A nanobody against a Desulfovibrio large polyvalent protein associated domain-containing protein

The starting design is a 118-residue nanobody (VHH), modelled against a large polyvalent protein associated domain-containing protein from Desulfovibrio. The target sequence may represent just one domain.

Target: MEDANGIYYYPNPSLPQVRVYVRRAEDGTIEFRMWDAEHDEVWEKHGWISMDVVNAAIELFGTERGDNWHPEAIYDASVAEALLQDKERK

Starting design: QVKLEESGGGLVQAGGSLRLSCAASGSTSSLFDMGWFRQAPGKEREFVADIYLPLGSPYYADSVKGRFTIYRDNYKNTVYLQMNSLKPEDTAVYYCNAVDLQGLAVYWGQGTQVTVSS

The two are predicted to dock like this:
């Protein structure tokens, strides 16, 4: 999906009011930005978050948070890479 | 910084219900998720339920699925745990937890006691 803010996907297709925008930073790193139609402050307060930060959080907190904590399911690098590659072909 | 304050614990008979609340204050709009863990005497702390905050998507430990419901209040930075069909093995101190991914920080509440008598 794409609009004036860029390329995005739905982390939960049943909740289309929440989107994750994706971009490739100049260093090649995938970055994510959460958008919520019902909470305008999310765009500003979450900001662009790199895949490196998501991975660091998993490494630091994953054992403590247990088997059901999957921030990579929300900030999904595989979906982001697929969307970015598809745009780059066009 | 973020402060988490739990409430709603207490004594209840088996088969009863309680609702726990966790109110977050401070720099709360960047929190990624909020949830609940519990620790019974002599046991390790265990995961109970969590909710991804922008999504509102909940997930649960197997031991509480179908009995417990986590949800958030859209008007407040508050997360609730509705606990139904309570059993004596649910007796524990329940801790609220939250993660700020961008800040690489985890926050814990002080806990609220839930006691389920047979």
């Amino acid at each position: 999906m794409e609009d004036a803010n860029g390329i995005y996907y739905y982390p939960n297709p049943s909740l289309p009011q929440v989107r994750v925008y994706v971009r490739r930073a100049e260093d090649g790193t995938i970055e994510f930005r959460m958008w919520d139609a019902e909470h305008d402050e999310v765009w500003e307060k979450h900001g662009w978050i790199s895949m490196d930060v998501v991975n660091a959080a998993i490494e630091l907190f994953g054992t403590e948070r247990g088997d059901n904590w999957h921030p990579e399911a929300i900030y999904d690098a595989s979906v982001a890479e697929a969307l970015l590659q598809d745009k780059e072909r066009k | 910084q973020v402060k988490l304050e739990e409430s709603g614990g207490g004594l209840v008979q088996a088969g009863g219900s309680l609702r726990l609340s966790c109110a977050a204050s401070g720099s709360t709009s960047s929190l990624f998720d909020m949830g609940w863990f519990r620790q019974a005497p002599g046991k390790e702390r265990e995961f109970v339920a969590d909710i991804y905050l922008p999504l509102g998507s909940p997930y649960y430990a197997d031991s509480v699925k179908g009995r417990f419901t986590i949800y958030r209040d859209n008007y407040k930075n508050t997360v609730y745990l509705q606990m139904n069909s309570l059993k004596p093995e649910d007796t524990a101190v329940y801790y609220c937890n939250a993660v700020d991914l961008q800040g690489l920080a985890v926050y814990w509440g002080q806990g609220t006691q839930v006691t389920v008598s047979s």

Numbering runs sequentially along each chain rather than by an antibody scheme. The binder's CDR1 reaches target Lys45 and His46 through Ser29, and target Pro71, Ile74 and Tyr75 through Phe32. CDR2 rests Pro54 and Leu55 on a largely nonpolar patch around target Val18 and Met34, while CDR3 covers target Ile49 and the helix bearing Ala57 and Phe61. Binder Asp33 and Asp50 form salt bridges with target Arg65, and framework Arg45 pairs with target Glu64.

All structures and binding effects here are computed estimates, still to be confirmed by experiment. Each trial makes replacements in the binder and is compared with the template, the best design up to that point.

Trial 1. Per the model, p.Pro54Lys in CDR2 probably leaves affinity about the same. Proline lies against target Met34 and His46; lysine keeps both and also reaches Val42. Its flexible hydrocarbon stem may stand in for the proline ring, with no evident benefit from the charge. The template is unchanged.

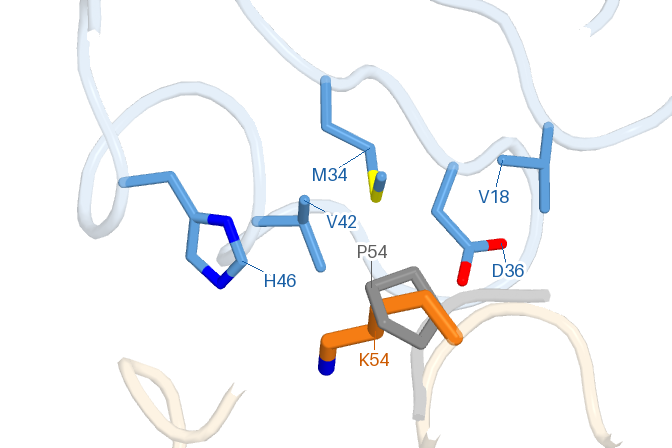
p.Pro54Lys near target Met34, Val42 and His46, with the old side chain gray, the new one orange and target residues blue. Dashes in these pictures mark polar contacts in a single prediction; the discussion ignores those that don't recur across predictions.

Trial 2. The predicted interface for p.Leu55Lys, p.Asn97His and p.Ala98Val together is far worse than the template's. In the template, Leu55 sits against target Pro11, Val18 and Ile74, Asn97 hydrogen-bonds to target Arg65, and Ala98 has no consistent contact. The variant cannot be placed reliably. A charge on that nonpolar patch is a plausible cost, but the three effects cannot be separated.

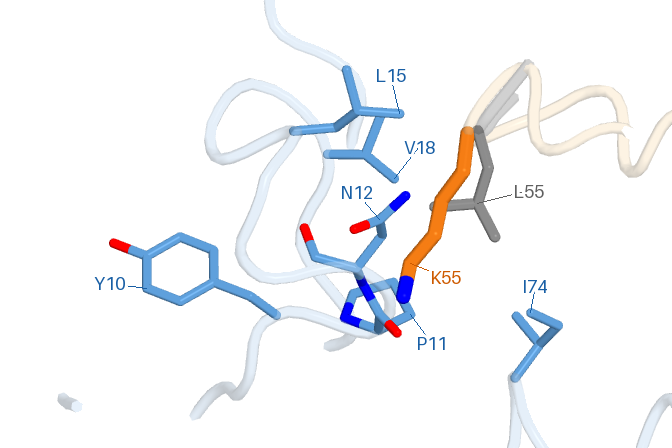
p.Leu55Lys, overlaid on the earlier design's pose, near target Pro11, Val18 and Ile74.

Trial 3. p.Ala105Thr in CDR3 is worth a look, because it is predicted to improve binding. Alanine and threonine both only graze target Phe61, so the contacts do not explain the gain. Thr105 enters the template.

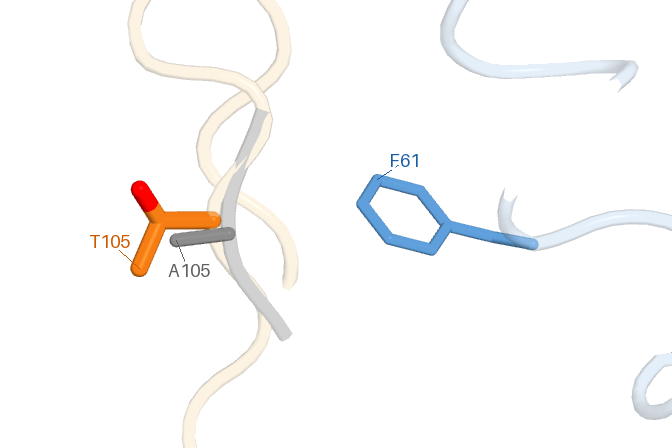
p.Ala105Thr beside target Phe61.

Trial 4. Per the model, p.Pro54Phe probably lowers affinity sharply. In this template the proline rests on target Met34 and Asp36; with phenylalanine, no dependable binding arrangement emerges. Since lysine is tolerated, the trouble may be a broad, rigid ring that cannot bend away from its neighbours.

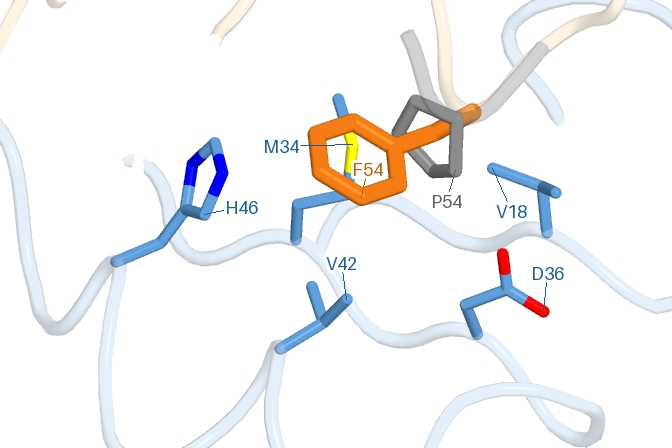
p.Pro54Phe near target Met34, Asp36 and His46.

Trial 5. The modelled interface for p.Tyr52Phe in CDR2 is much poorer than the template's. Tyrosine hydrogen-bonds to the backbone of target His70 and leans on Ile74. Phenylalanine lacks only the hydroxyl, yet the complex becomes uncertain, suggesting that the bond matters with the surrounding residues as they stand.

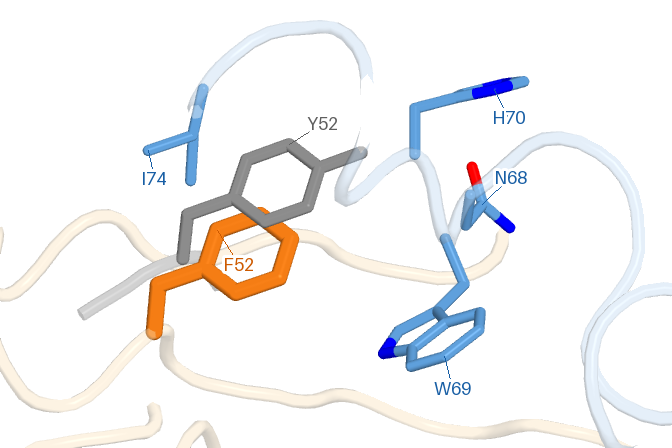
p.Tyr52Phe near target His70 and Ile74.

Trial 6. The set p.Pro54Trp, p.Leu55Val and p.Gln102Tyr merits a look, because it is expected to impair binding severely. It alters both CDR2 residues on the target's Val18 and Met34 patch, along with the glutamine that bonds to the target Trp48 backbone. No trustworthy pose results. Tryptophan may repeat the difficulty of phenylalanine at 54, though nothing isolates it.

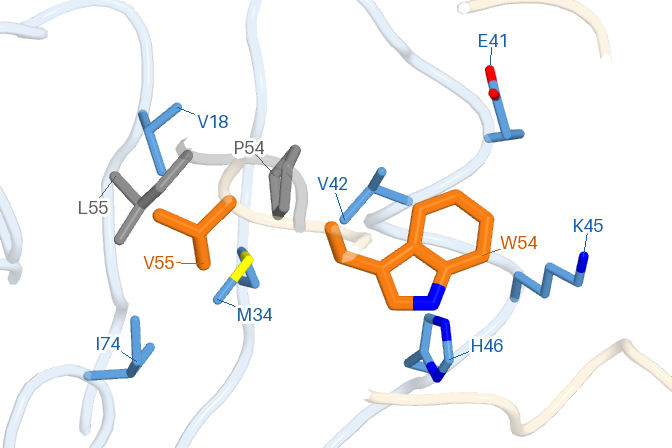
p.Pro54Trp and p.Leu55Val near target Val18, Met34, His46 and Ile74.

Trial 7. By the model's estimate, p.Gln102Glu in CDR3 greatly lowers affinity. Glutamine hydrogen-bonds to the target Trp48 backbone and lies against Ile49, whereas glutamate merely brushes target residues 45 to 49 and Val53. The two have nearly the same shape, but a carboxylate cannot donate a hydrogen bond, which may be what this stretch of backbone requires.

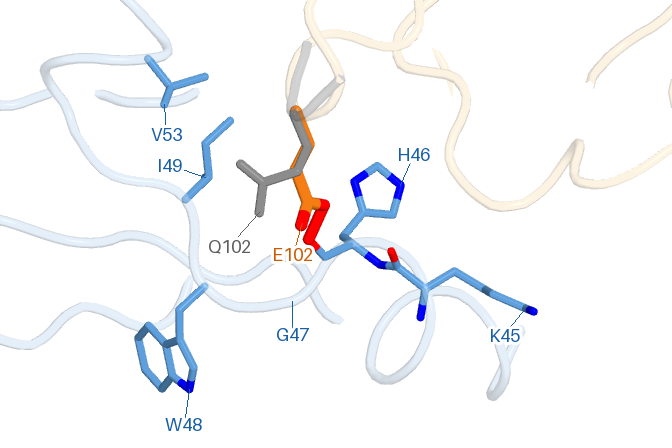
p.Gln102Glu beside target Lys45 through Ile49 and Val53.

Trial 8. The predicted interface for p.Val99Leu in CDR3 is better than the template's. Valine touches target Phe61 and Trp69; leucine keeps both and extends to Arg65, plausibly filling the space between them more fully. Other contacts shift: binder Phe47 moves from target Asn68 to Arg65, Ser30 meets target Lys45, and Leu101 leaves target Trp69. Leu99 is carried forward.

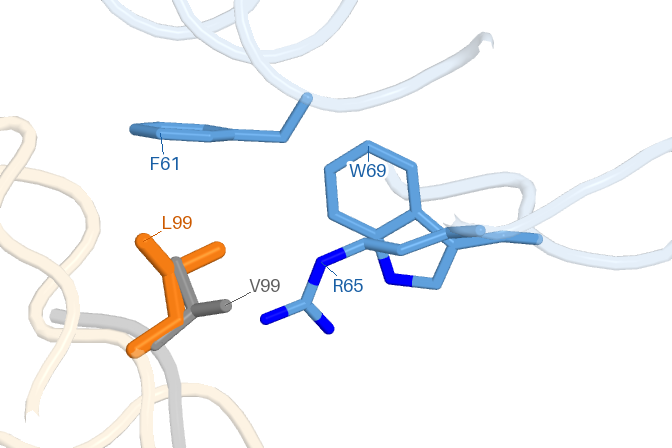
p.Val99Leu among target Phe61, Arg65 and Trp69.

Trial 9. The combination p.Phe32Leu, p.Tyr52Phe and p.Pro54Leu is of interest, because it is predicted to weaken binding greatly. Phe32 spans target Trp69, Pro71, Ile74 and Tyr75, but leucine only skims Pro71 and Tyr75. Phe52 keeps nonpolar contacts without the bond to target His70, and Leu54 trades target Val18 and Asp36 for Val42. Binder Tyr59 also loses target Trp69. Any of these changes could contribute.

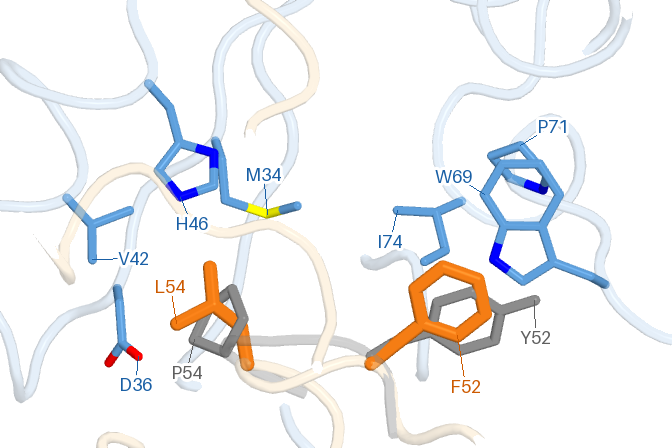
p.Tyr52Phe and p.Pro54Leu near target Met34, Val42, Trp69 and Ile74.

Trial 10. Per the model, p.Ser29Leu in CDR1 probably reduces affinity by a wide margin. Serine touches target Lys45 and bonds through its backbone to His46; leucine holds no lasting contact. Binder Leu31 takes over at Lys45, while Phe32 loses target Pro71 and Ile74. The cost therefore seems to come from a shift in how the whole loop sits.

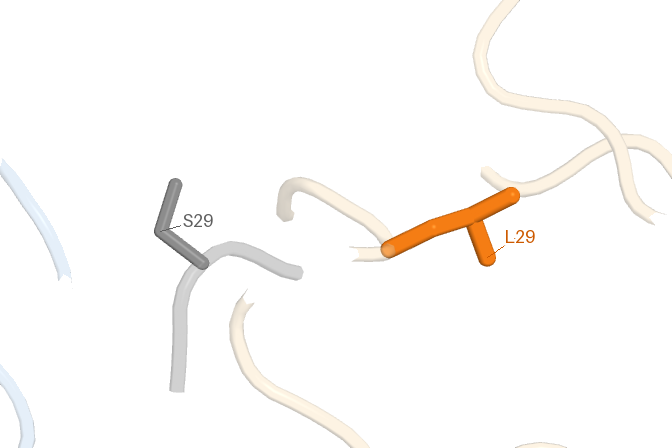
p.Ser29Leu, with the old binder overlaid on the new pose and no target residue close enough to draw.

Trial 11. The computed interface for p.Ser29Tyr, p.Ser30Gln and p.Asp33Leu is far below the template's. Both serines lie against target Lys45, and Asp33 binds target Arg65 and Trp69. With two larger side chains and one charge fewer in CDR1, the model finds no convincing complex, and the cause cannot be narrowed down.

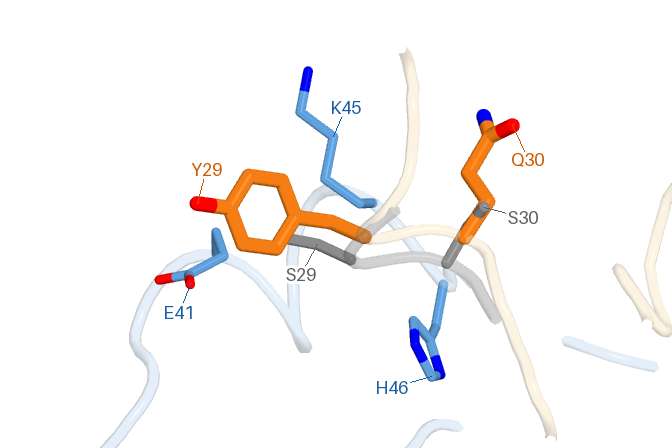
p.Ser29Tyr and p.Ser30Gln near target Glu41, Lys45 and His46.

Trial 12. p.Asp33Ser deserves a look, because it is expected to impair binding. Aspartate makes a salt bridge with target Arg65 and a hydrogen bond with Trp69; serine hardly reaches Arg65. Binder Tyr59 shifts its bonding to the backbone of those two residues, apparently without compensating. Serine probably gives up the polar contacts and supplies no packing in exchange.

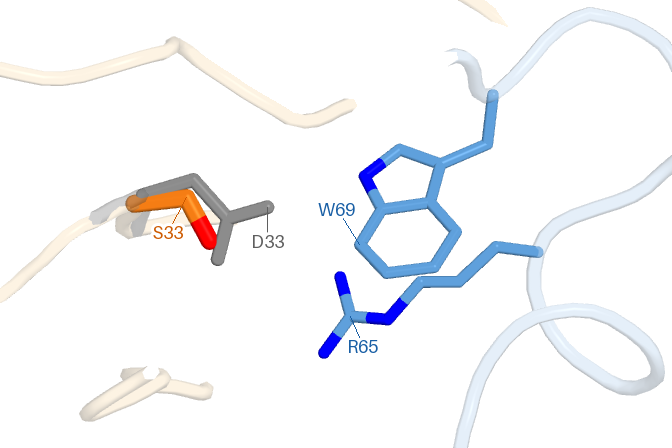
p.Asp33Ser beside target Arg65 and Trp69.

Trial 13. According to the model, p.Tyr52Leu probably lowers affinity steeply. Tyrosine here lies against target Trp69 and Ile74 while bonding to the His70 backbone. Leucine offers neither the flat ring nor the hydroxyl, which may be why the binder has no settled position.

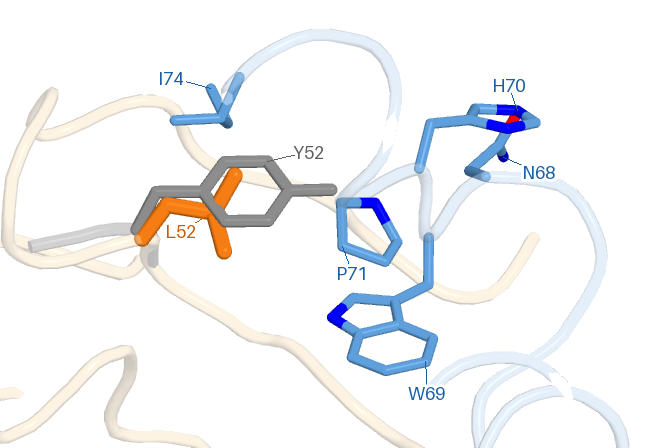
p.Tyr52Leu, overlaid on the earlier design's pose, near target Trp69, His70 and Ile74.

Trial 14. The predicted interface for p.Ser29Phe, p.Phe32Tyr and p.Asp33Ser is worse than the template's. Phe29 keeps the contacts with target Lys45 and His46 and adds His39 and Glu41, so bulk at 29 need not dislodge the loop. Tyr32 retains all of phenylalanine's partners, while Ser33 again scarcely meets target Arg65. The result resembles p.Asp33Ser alone, which could account for it.

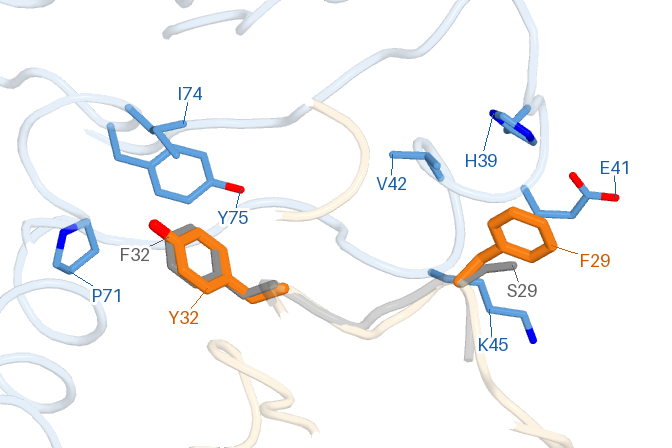
p.Phe32Tyr and p.Ser29Phe near target His39, Lys45, Pro71 and Tyr75.

Trial 15. The set p.Ser29Arg, p.Ser30Ala and p.Leu99Glu is worth noting, because it is predicted to damage binding badly. The variant has no reliable pose. Arginine would bring positive charge next to target Lys45, where both serines rest, and glutamate would put a carboxylate where leucine meets target Phe61 and Trp69. Either could be costly, but neither is tested alone.

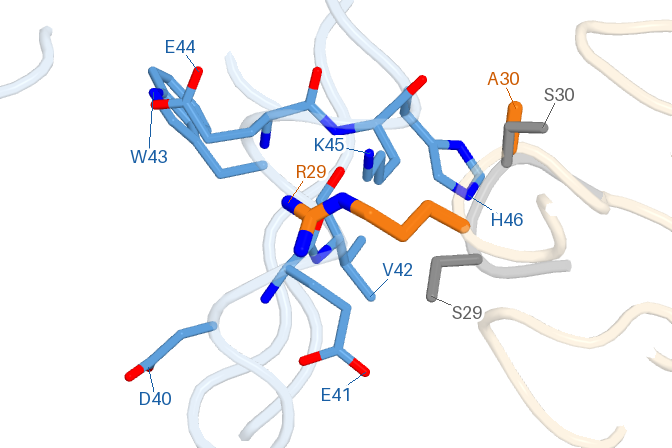
p.Ser29Arg and p.Ser30Ala, overlaid on the earlier design's pose, beside target Asp40 through His46.

Trial 16. Per the model, p.Phe32Asp probably causes a large drop in affinity. The ring's packing against target Trp69, Pro71, Ile74 and Tyr75 gives way to a hydrogen bond with Tyr75, and neighbouring Asp33 loses its salt bridge to target Arg65. A small charged group appears to be a poor substitute on this hydrophobic surface.

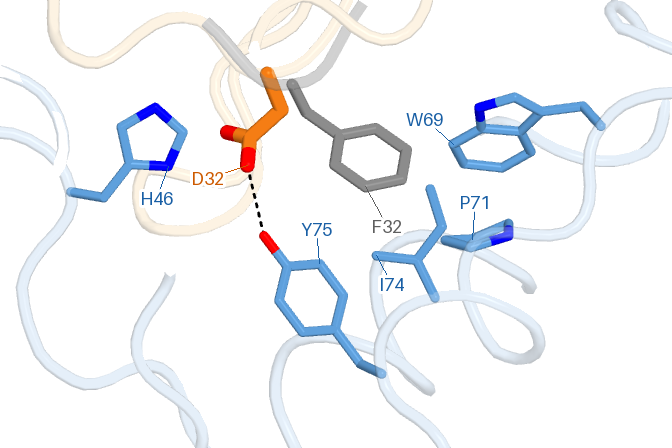
p.Phe32Asp near target Trp69, Pro71, Ile74 and Tyr75.

Trial 17. The modelled interface for p.Asp33Gly is far worse than the template's, and the binder's placement is uncertain. Glycine has no side chain to engage target Arg65 or Trp69 as aspartate does. It may also loosen CDR1, which would fit a larger penalty than serine's.

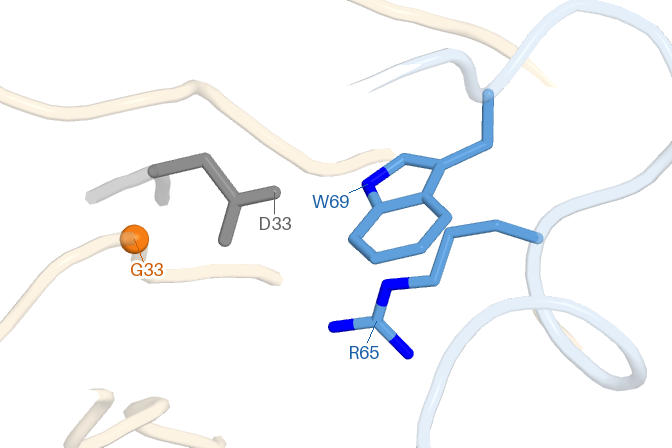
p.Asp33Gly beside target Arg65 and Trp69.

Trial 18. p.Leu55Phe bears a look, because it is expected to weaken binding. Phenylalanine keeps target Val18 and Ile74 but exchanges Pro11 for Leu15, and binder Tyr59 loses its hydrogen bond to target Trp69. Both side chains are hydrophobic, so the preference for leucine is probably one of shape.

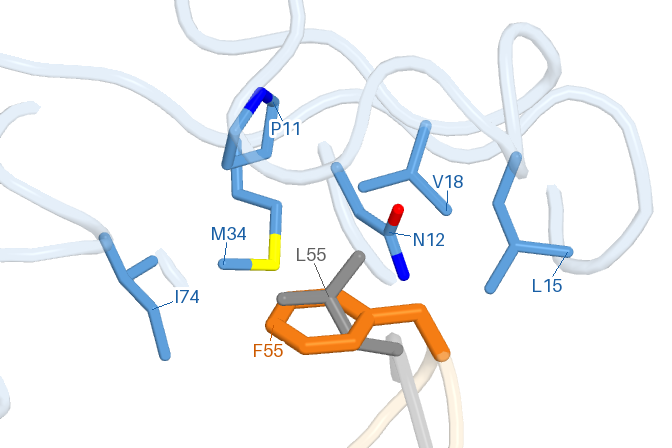
p.Leu55Phe near target Pro11, Leu15, Val18 and Ile74.

Trial 19. Per the model, p.Ser30Ala, p.Asp33Phe and p.Tyr52Phe together probably boost affinity. Ala30 has only glancing contact with target Lys45 and His46. Phe33 gives up aspartate's polar bonds and lies against target Trp69, while Phe52 drops the His70 bond and settles on target Met34, Ile74 and Tyr75. Binder Phe32 moves from target Pro71 and Ile74 to His46 and Ile49, and Leu31 gains a backbone bond to His46. Because p.Tyr52Phe alone fares far worse in an earlier template, the gain may depend on joint repacking, and no single replacement can be credited. All three are kept.

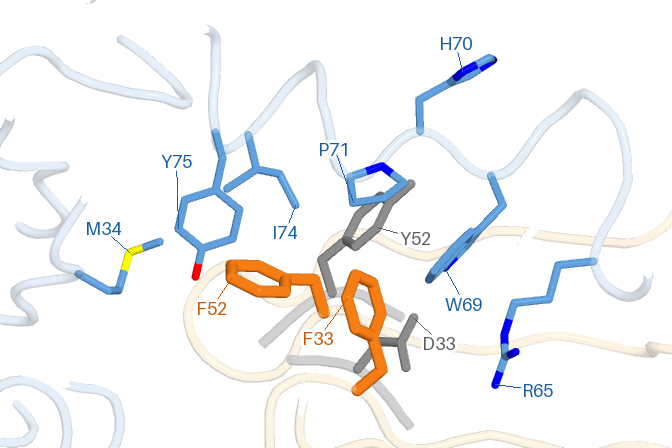
p.Tyr52Phe and p.Asp33Phe near target Met34, Trp69, Ile74 and Tyr75.

The best design overall is that of trial 19, carrying p.Ser30Ala, p.Asp33Phe, p.Tyr52Phe, p.Val99Leu and p.Ala105Thr. Its interface is modelled with confidence, and it is predicted to bind far better than the starting design.

Final design: QVKLEESGGGLVQAGGSLRLSCAASGSTSALFFMGWFRQAPGKEREFVADIFLPLGSPYYADSVKGRFTIYRDNYKNTVYLQMNSLKPEDTAVYYCNALDLQGLTVYWGQGTQVTVSS

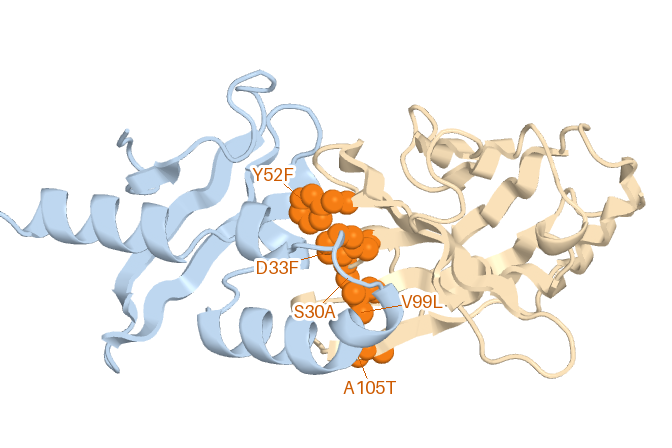
The whole final complex, with the target pale blue, the binder pale orange and side chains that differ from the start as orange spheres.

For this target, the predictions favor broad hydrophobic coverage. Aromatic rings at binder positions 32, 33 and 52 cover target Ile49, Trp69, Ile74, Tyr75 and Met34. Leucine suits position 99, against target Phe61 and Trp69, and position 55, against target Pro11, Val18 and Ile74. Proline or a flexible lysine fits at 54, and threonine is preferred to alanine at 105 for reasons the contacts leave open.

Polar contacts accompany this packing. The predictions favor the hydrogen-bond donor Gln102 at the target Trp48 backbone, and the best design holds CDR1 to target His46 through its backbone. It also keeps Asp50 and Asn97 on target Arg65 and Arg45 on target Glu64, though these are never tested singly.

The predictions argue against acidic residues at 32 or 102, serine or glycine at 33, a bulky ring at 54 or 55, and leucine at 29 or 52. The polar bonds of Asp33 and Tyr52 appear dispensable only when both become phenylalanine alongside Ala30, so these positions are best designed together.